The target was single-stranded DNA-binding protein, which coats and protects exposed DNA strands. The site lay mostly across its beta strands and adjoining loops, and the binder was a three-helix miniprotein of 66 residues. The structures and binding outcomes described here were all predicted by computer, not measured.

Target sequence: MAGETQITLVGNLTADPELRFTPSGAAVASFTVASTPRTFNRQTQEWEDGEAMFLNCSVWRQAAENVAQSLTKGMRVIVQGRLRARSYDDRDGNRRTVFEVQVDEIGPSLRYATAQVTRTTNQGGGQQQAQGWGQPQGQPQQQGDPWANSGDTPPF

Starting binder: SELRRLYRRRRRFLRRIVREYGAQSSEAILFKLMSYQQLMFLAEREGDDRAAREYEQLAMRIWRSQ

The predicted pose of the binder on its target:
């Protein structure tokens, strides 16, 4: 199934997303999600937590910019996307294939956090009369980043 | 060395995933595929090019069966 299989994964960002732009100007954000599979032990008849696996993800266009502005290292996210193969030649001339998730939808998990959502503005030329959400009244200072306090994120 | 011990432990875990994760869900396919890819990279770091190639082929087999 030529990359049409949808996958959903939940995990934590290992670093801030990296935003880049292609020569044609398309935005892409890259990030890695740490997710821990569970395996069934037939001898003990119990499910066990394994080790974290690091899943490379990319998201394109406006969502890429939104991700770069919204998500940071350590945040728990829910990702829905499609599996993609990418090939390259390494320095020794060997063809290598790596796999990643091309993201269709992403959001912060609210299992352990709250979120504020700001609607992006529509560009339509003459539609600048409302600069969106009015004036945010919050303090500009950082107030105990919840992700900085989530030290229970697996150290992988 | 400590690094070798960490790699050996990681390799054992990855082999367990590919051997014992039996579900055919997209999540199981993802974890198996990623495990073979990581096994390939570990084999390359240890200079075992034959094992690396074998792991890459196993990963590609899973990918093409999707």
């Amino acid at each position: 199934m030529a990359g049409e299989t949808q996958i959903t994964l939940v995990g934590n960002l290992t670093a801030d997303p990296e935003l880049r732009f292609t020569p044609s100007g398309a935005a892409v954000a890259s990030f890695t999600v740490a997710s821990t599979p569970r395996t069934f032990n037939r001898q003990t008849q119990e499910w066990e937590d394994g080790e974290a696996m690091f899943l490379n993800c990319s998201v394109w266009r406006q969502a890429a910019e939104n991700v770069a502005q919204s998500l940071t290292k350590g945040m728990r996210v829910i990702v829905q996307g499609r599996l993609r193969a990418r090939s390259y030649d390494d320095r020794d001339g060997n063809r290598r294939t790596v796999f990643e998730v091309q993201v269709d939808e992403i959001g912060p998990s609210l299992r352990y956090a709250t979120a504020q959502v700001t609607r992006t503005t529509n560009q339509g030329g003459g539609q600048q009369q409302a600069q969106g959400w009015g004036q945010p009244q919050g303090q500009p200072q950082q107030q105990g980043d919840p992700w900085a306090n989530s030290g229970d994120t697996p150290p992988f | 060395s400590e690094l070798r011990r960490l790699y050996r432990r990681r390799r054992r875990f990855l082999r367990r995933i590919v051997r014992e994760y039996g579900a055919q869900s997209s999540e199981a396919i993802l974890f198996k595929l990623m495990s073979y890819q990581q096994l390939m990279f570990l084999a390359e770091r240890e200079g075992d090019d034959r094992a690396a190639r074998e792991y890459e082929q196993l990963a590609m087999r899973i990918w093409r069966s999707q």

Each trial began from the working design, the best binder found up to that point. All substitutions were in the binder.

## Trial 1: E20→Q

E20, on the binder's first helix, had no lasting contact with the target. Swapping its acid for an amide left predicted affinity about level, and the substitution was dropped. Q20 reached target T39 and hydrogen-bonded to the F40 backbone, apparently to little benefit.

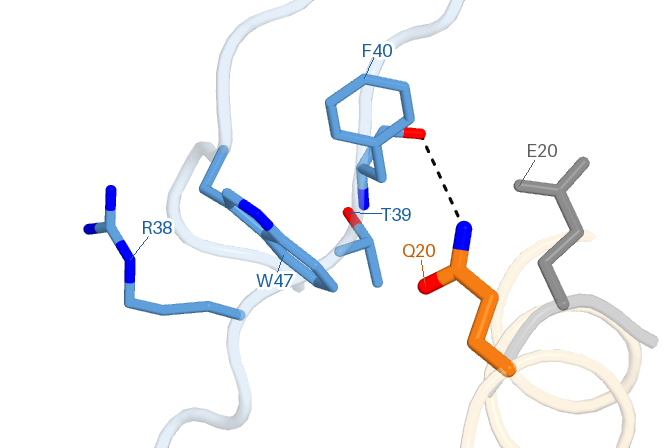
E20→Q near target R38, T39, F40 and W47, with the old side chain gray, the new one orange and target residues blue. The close-ups each come from a single predicted structure, whose polar contacts are dashed; the text counts only contacts that most of the models share.

## Trial 2: Y21→N, Q37→N

Binder loop residue Y21 lay against target P37 and T39 and bonded to the R38 backbone. Q37, on helix 2, met target V98 and the F99 backbone. Predicted affinity hardly moved, so neither substitution was kept. N21 lost the tyrosine's contacts, while N37 preserved its backbone hydrogen bond and added packing against target F99, possibly offsetting the loss.

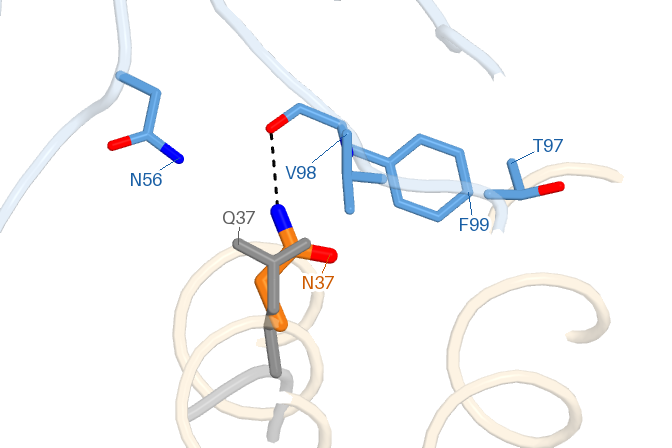
Q37→N beside target T97, V98 and F99.

## Trial 3: L30→E, F31→I, F41→S, E56→Y

On helix 2, L30 rested on target I7, L55 and L83, F31 on target P37 and M53, and F41 on target V98. E56, on helix 3, formed a salt bridge with target R96. Predicted affinity fell sharply, and the set was discarded. The binder could not be placed reliably, but putting a charge among hydrophobic side chains while removing two aromatic rings was probably costly.

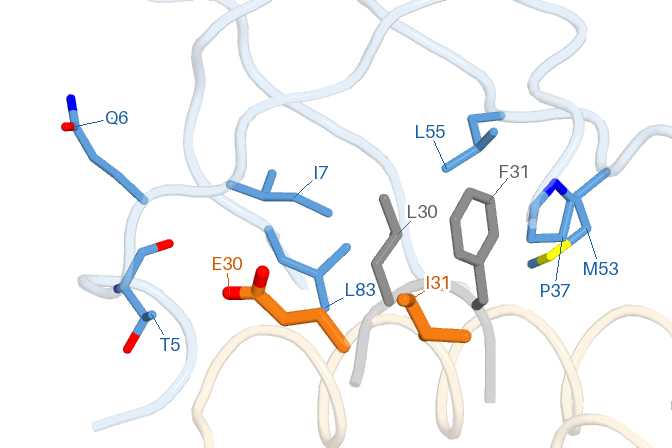
L30→E and F31→I with target I7, P37, M53, L55 and L83.

## Trial 4: R16→S, Y21→D, L30→Y, Q37→I

R16, on helix 1, paired with target E48. Binder Y21, L30 and Q37 sat by target P37, L55 and V98, respectively. Predicted affinity fell, and the starting design stayed. The binder shifted: S16 and D21 held no steady contacts, Y30 moved to target T5, and I37 lacked the amide needed to bond to target F99's backbone. Any of these losses could have contributed.

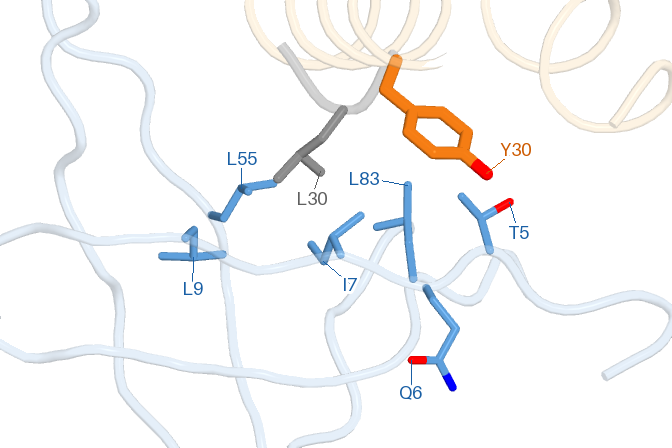
L30→Y among target T5, I7, L9, L55 and L83.

## Trial 5: E44→R

E44, on helix 2, formed a salt bridge with target R96. Reversing its charge made little difference to predicted affinity and was not adopted. R44 lay against that same arginine, where packing may have compensated for the repulsion.

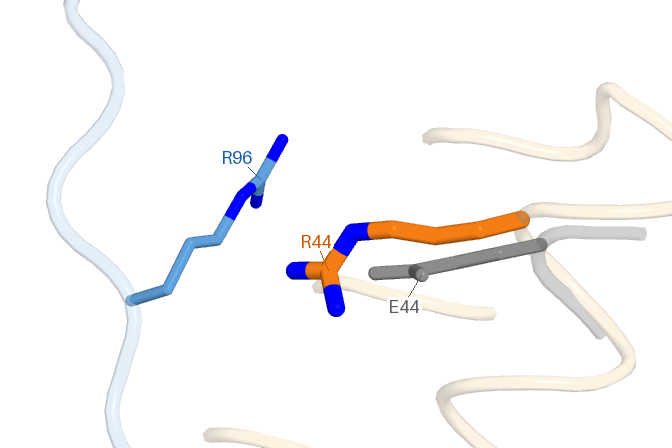
E44→R next to target R96.

## Trial 6: F31→Y, M34→L

Binder F31 covered target P37 and M53, while M34, a helical turn away, touched target L55 and F99. Predicted affinity rose, and both substitutions entered the working design. Y31 kept the ring's contacts and added a hydrogen bond to target S35, while L34 stayed on target L55. Tyrosine plausibly suited a hydrophobic patch with a serine beside it, although neither substitution was tested alone.

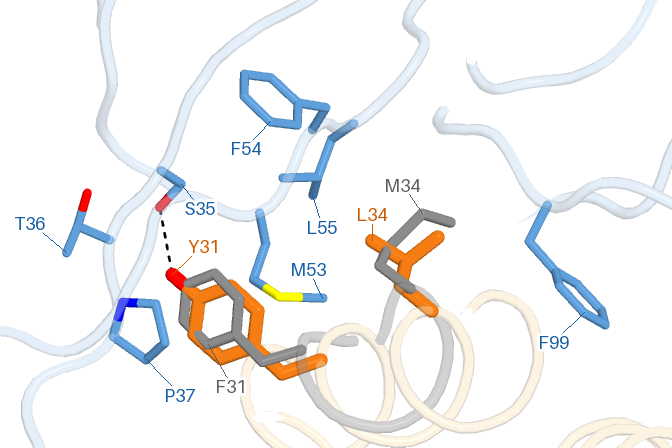
F31→Y and M34→L with target S35, P37, M53, L55 and F99.

## Trial 7: E56→N

In the new working design, binder E56 no longer had a steady partner. Asparagine raised predicted affinity and was carried forward. N56 rested against target R96 and hydrogen-bonded to both the backbone and side chain of target T97. A shorter polar group seemed to fit this strand better.

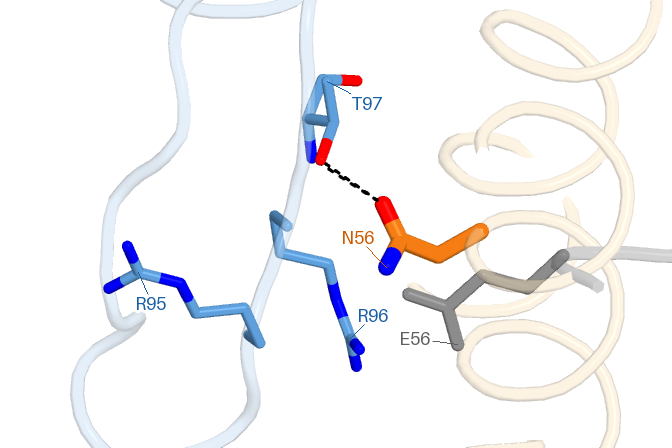
E56→N alongside target R95, R96 and T97.

## Trial 8: Y7→V, R16→H, Y31→I, N56→D

Y7, on helix 1, touched P154 and F156 in the target's tail. Binder R16, Y31 and N56 hydrogen-bonded to target F40, S35 and T97, respectively. A large fall in predicted affinity ruled the set out. V7 lost the tail, H16 lost the backbone bond, and I31 retained only target M53. Since D56 preserved its contacts, the other substitutions were the likelier causes.

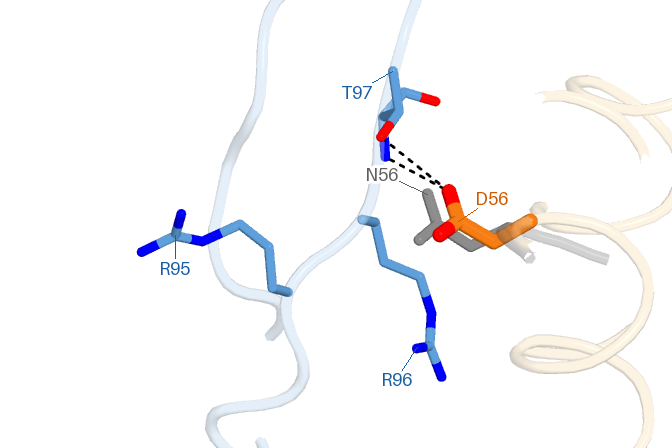
N56→D alongside target R95, R96 and T97.

## Trial 9: R10→E, L14→D, L33→V, M40→I

On helix 1, R10 paired with target E51, and L14 touched target M53. On helix 2, L33 met target F99, and M40 met target R96. Predicted affinity dropped steeply, and nothing was kept. No dependable binding arrangement emerged. The new acids may have been unwelcome beside the target's negative E51 and nonpolar M53.

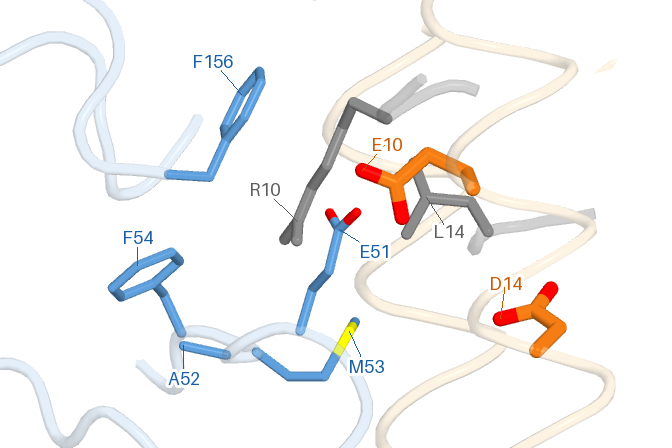
R10→E and L14→D, laid onto the earlier design's pose, near target E51, A52 and M53.

## Trial 10: S35→A, R45→A, N56→D, M60→V

On helix 2, S35 grazed target M53, and R45 grazed target W147. On helix 3, N56 and M60 both contacted target T97. Predicted affinity held roughly steady, and the working design stood. D56 kept the hydrogen bonds and V60 still reached target T97, suggesting that position 56 could accept either a short acid or a short amide.

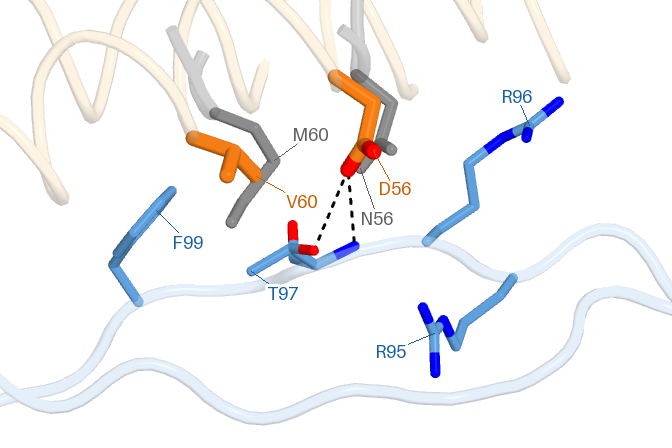
N56→D and M60→V with target R95, R96, T97 and F99.

## Trial 11: L14→S, L33→M, F41→G, D49→Q

Binder L14 lay on target M53, L33 on target F99, and F41 on target V98 and D145. D49, on helix 3, paired with target R96 close to target D92. The variant was discarded after predicted affinity fell a long way. M33 added target L83, and Q49 bonded to target N94 and R96, but S14 and G41 lost their contacts. Lost hydrophobic packing, and glycine's tendency to weaken helices, probably outweighed the gains.

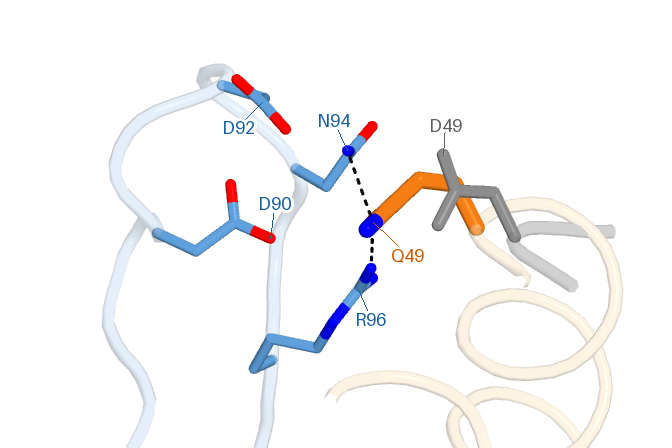
D49→Q near target D90, D92, N94 and R96.

## Trial 12: W63→I

W63, near the end of helix 3, spanned target L83, R84, A85 and F99. Isoleucine lowered predicted affinity, so tryptophan stayed. I63 reached only target F99, suggesting that a small branched side chain could not cover this patch as a broad ring did.

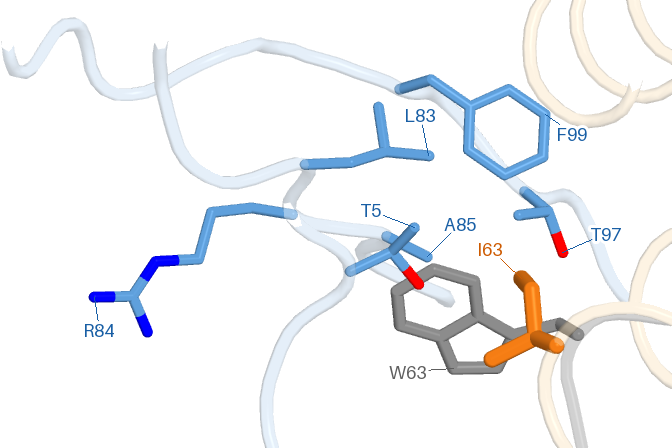
W63→I against target L83, R84, A85 and F99.

## Trial 13: E44→A

Binder E44 formed its salt bridge with target R96 while sitting near the target's acidic D90. With alanine, predicted affinity fell heavily, and glutamate was retained. A44 only brushed the arginine. Charge alone seemed an incomplete explanation, since E44→R had been tolerated in the starting design. A side chain long enough to engage target R96 may have mattered more.

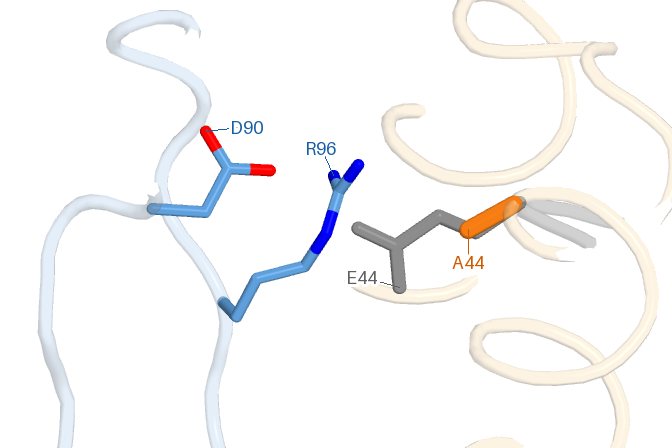
E44→A near target D90 and R96.

## Trial 14: S35→A

Binder S35 made only glancing contact with target M53. Replacing it alone left predicted affinity essentially unchanged, and serine remained. A35 touched the methionine just as lightly, so the hydroxyl appeared to contribute little.

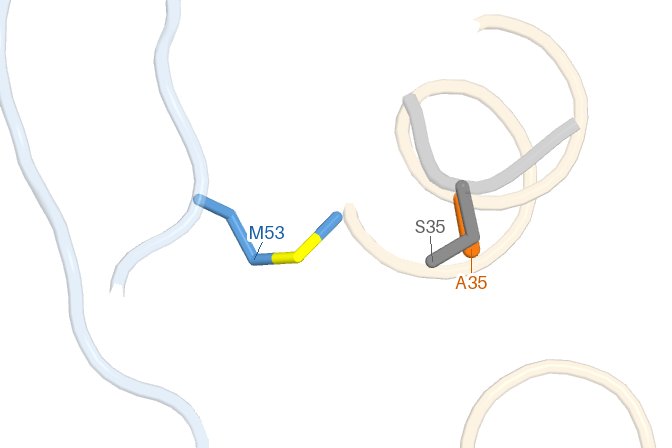
S35→A beside target M53.

## Trial 15: Q38→E, E44→D, R53→T, W63→F

On helix 2, Q38 touched target W147, and E44 paired with target R96. On helix 3, R53 skimmed target N94 and R96, and W63 covered the patch around target L83 and F99. Predicted affinity rose, and all four joined the working design.

E38 had no steady partner, but D44 kept the salt bridge and also packed against target R96, to which T53 now hydrogen-bonded. F63 held the tryptophan's contacts and added target A2. A closer fit around the arginine, with aromatic coverage preserved, could explain the gain, though no single substitution could be credited.

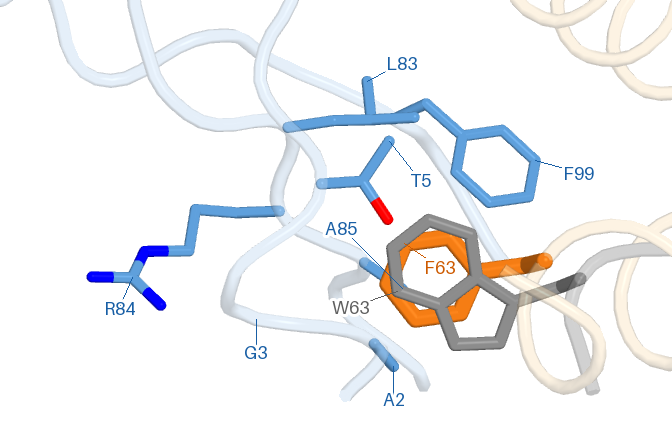
W63→F among target A2, L83, R84, A85 and F99.

## Trial 16: R16→H, L30→W, T53→W, N56→Y

Binder L30 sat on target L9 and L55. R16 bonded to target F40's backbone, T53 to target R96, and N56 to target R95 and T97. This combination lowered predicted affinity and was set aside. W30 gained contacts, including target I7 and the T8 backbone, but the other three positions lost their hydrogen bonds. Bulky rings were probably poor replacements for the small polar groups at 53 and 56.

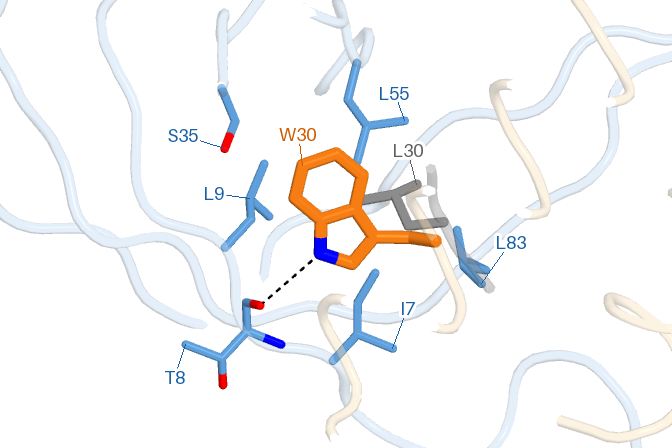
L30→W with target I7, T8, L9, S35 and L55.

## Trial 17: L30→E, L33→K, F41→W, R64→H

Binder L30 contacted target L9 and L55, L33 met target L83 and F99, and F41 met target V98. R64, on helix 3, had no regular partner. Predicted affinity plunged, leaving the working design in place. The binder's position became uncertain, as in the earlier trial containing L30→E. Burying charges on a hydrophobic surface was the likely penalty.

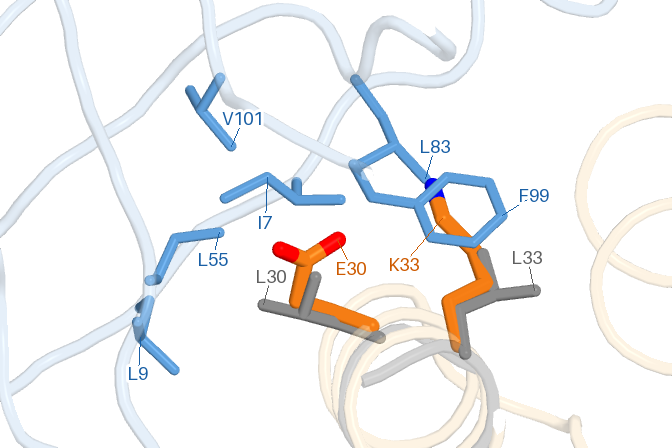
L30→E and L33→K, laid onto the earlier design's pose, near target L9, L55, L83 and F99.

## Trial 18: L42→I

L42, on helix 2, made no sustained contact with the target. Predicted affinity stayed about where it was, and leucine was kept. I42 made none either, consistent with a conservative swap outside the interface.

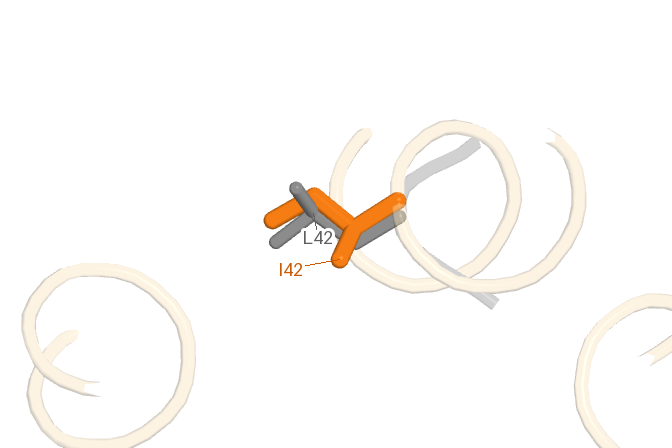
L42→I, with no target residue close enough to be drawn.

## Trial 19: R10→E, S35→N, A52→E, F63→H

Binder R10 paired with target E51, and F63 covered the patch around target L83. Binder S35 and A52 lightly touched target M53 and R96, respectively. The fall in predicted affinity was large, and the set was rejected. E52 gained a salt bridge with target R96 but sat near target D90, and N35 had no steady contact. E10 faced a like charge in target E51, while H63 kept only target R84 and F99. Repulsion and reduced hydrophobic coverage probably both contributed.

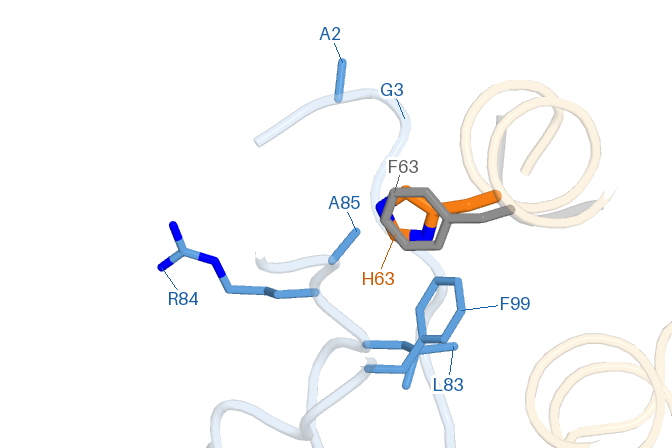
F63→H among target A2, L83, R84, A85 and F99.

## The final design

The best design came from trial 15 and carried F31→Y, M34→L, Q38→E, E44→D, R53→T, E56→N and W63→F. Its predicted affinity was far above the starting binder's, and its interface was modelled with confidence.

Final binder: SELRRLYRRRRRFLRRIVREYGAQSSEAILYKLLSYQELMFLADREGDDRAATEYNQLAMRIFRSQ

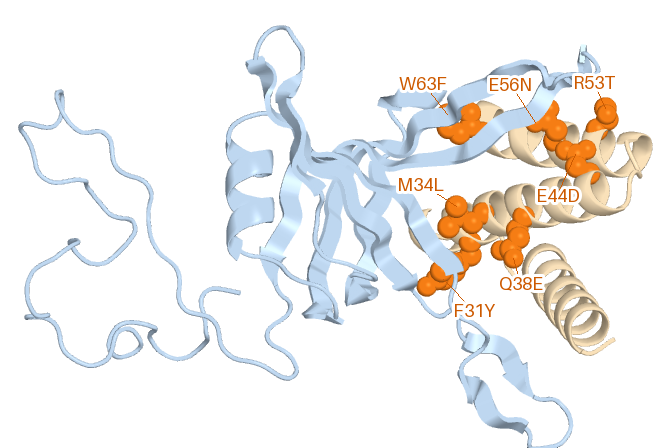
The final complex, with the target pale blue, the binder pale orange and side chains that differ from the start as orange spheres.

## What this target wants

The predictions favored a hydrophobic face on helix 2, with leucines at 30, 33 and 34 over target L9, L55, L83 and F99, and phenylalanine at 41 on target V98. Tyrosine at 31 combined packing with a hydrogen bond to target S35. At 63, phenylalanine or tryptophan covered the patch around target L83 and F99 more fully than isoleucine or histidine.

Around target R96 and T97, the favored binder residues were short and polar: D44, T53 and N56, with the clearest evidence for N56. On helix 1, the best design retained R9 and R10 opposite target E51, and F13 over target P37 and M53.

The predictions argued directly against alanine at 44 and isoleucine at 63. With less certainty, because the substitutions came in groups, they also disfavored charges at 30 and 33, acids at 10 and 14, isoleucine at 31, very small residues at 41, and bulky rings at 53 and 56.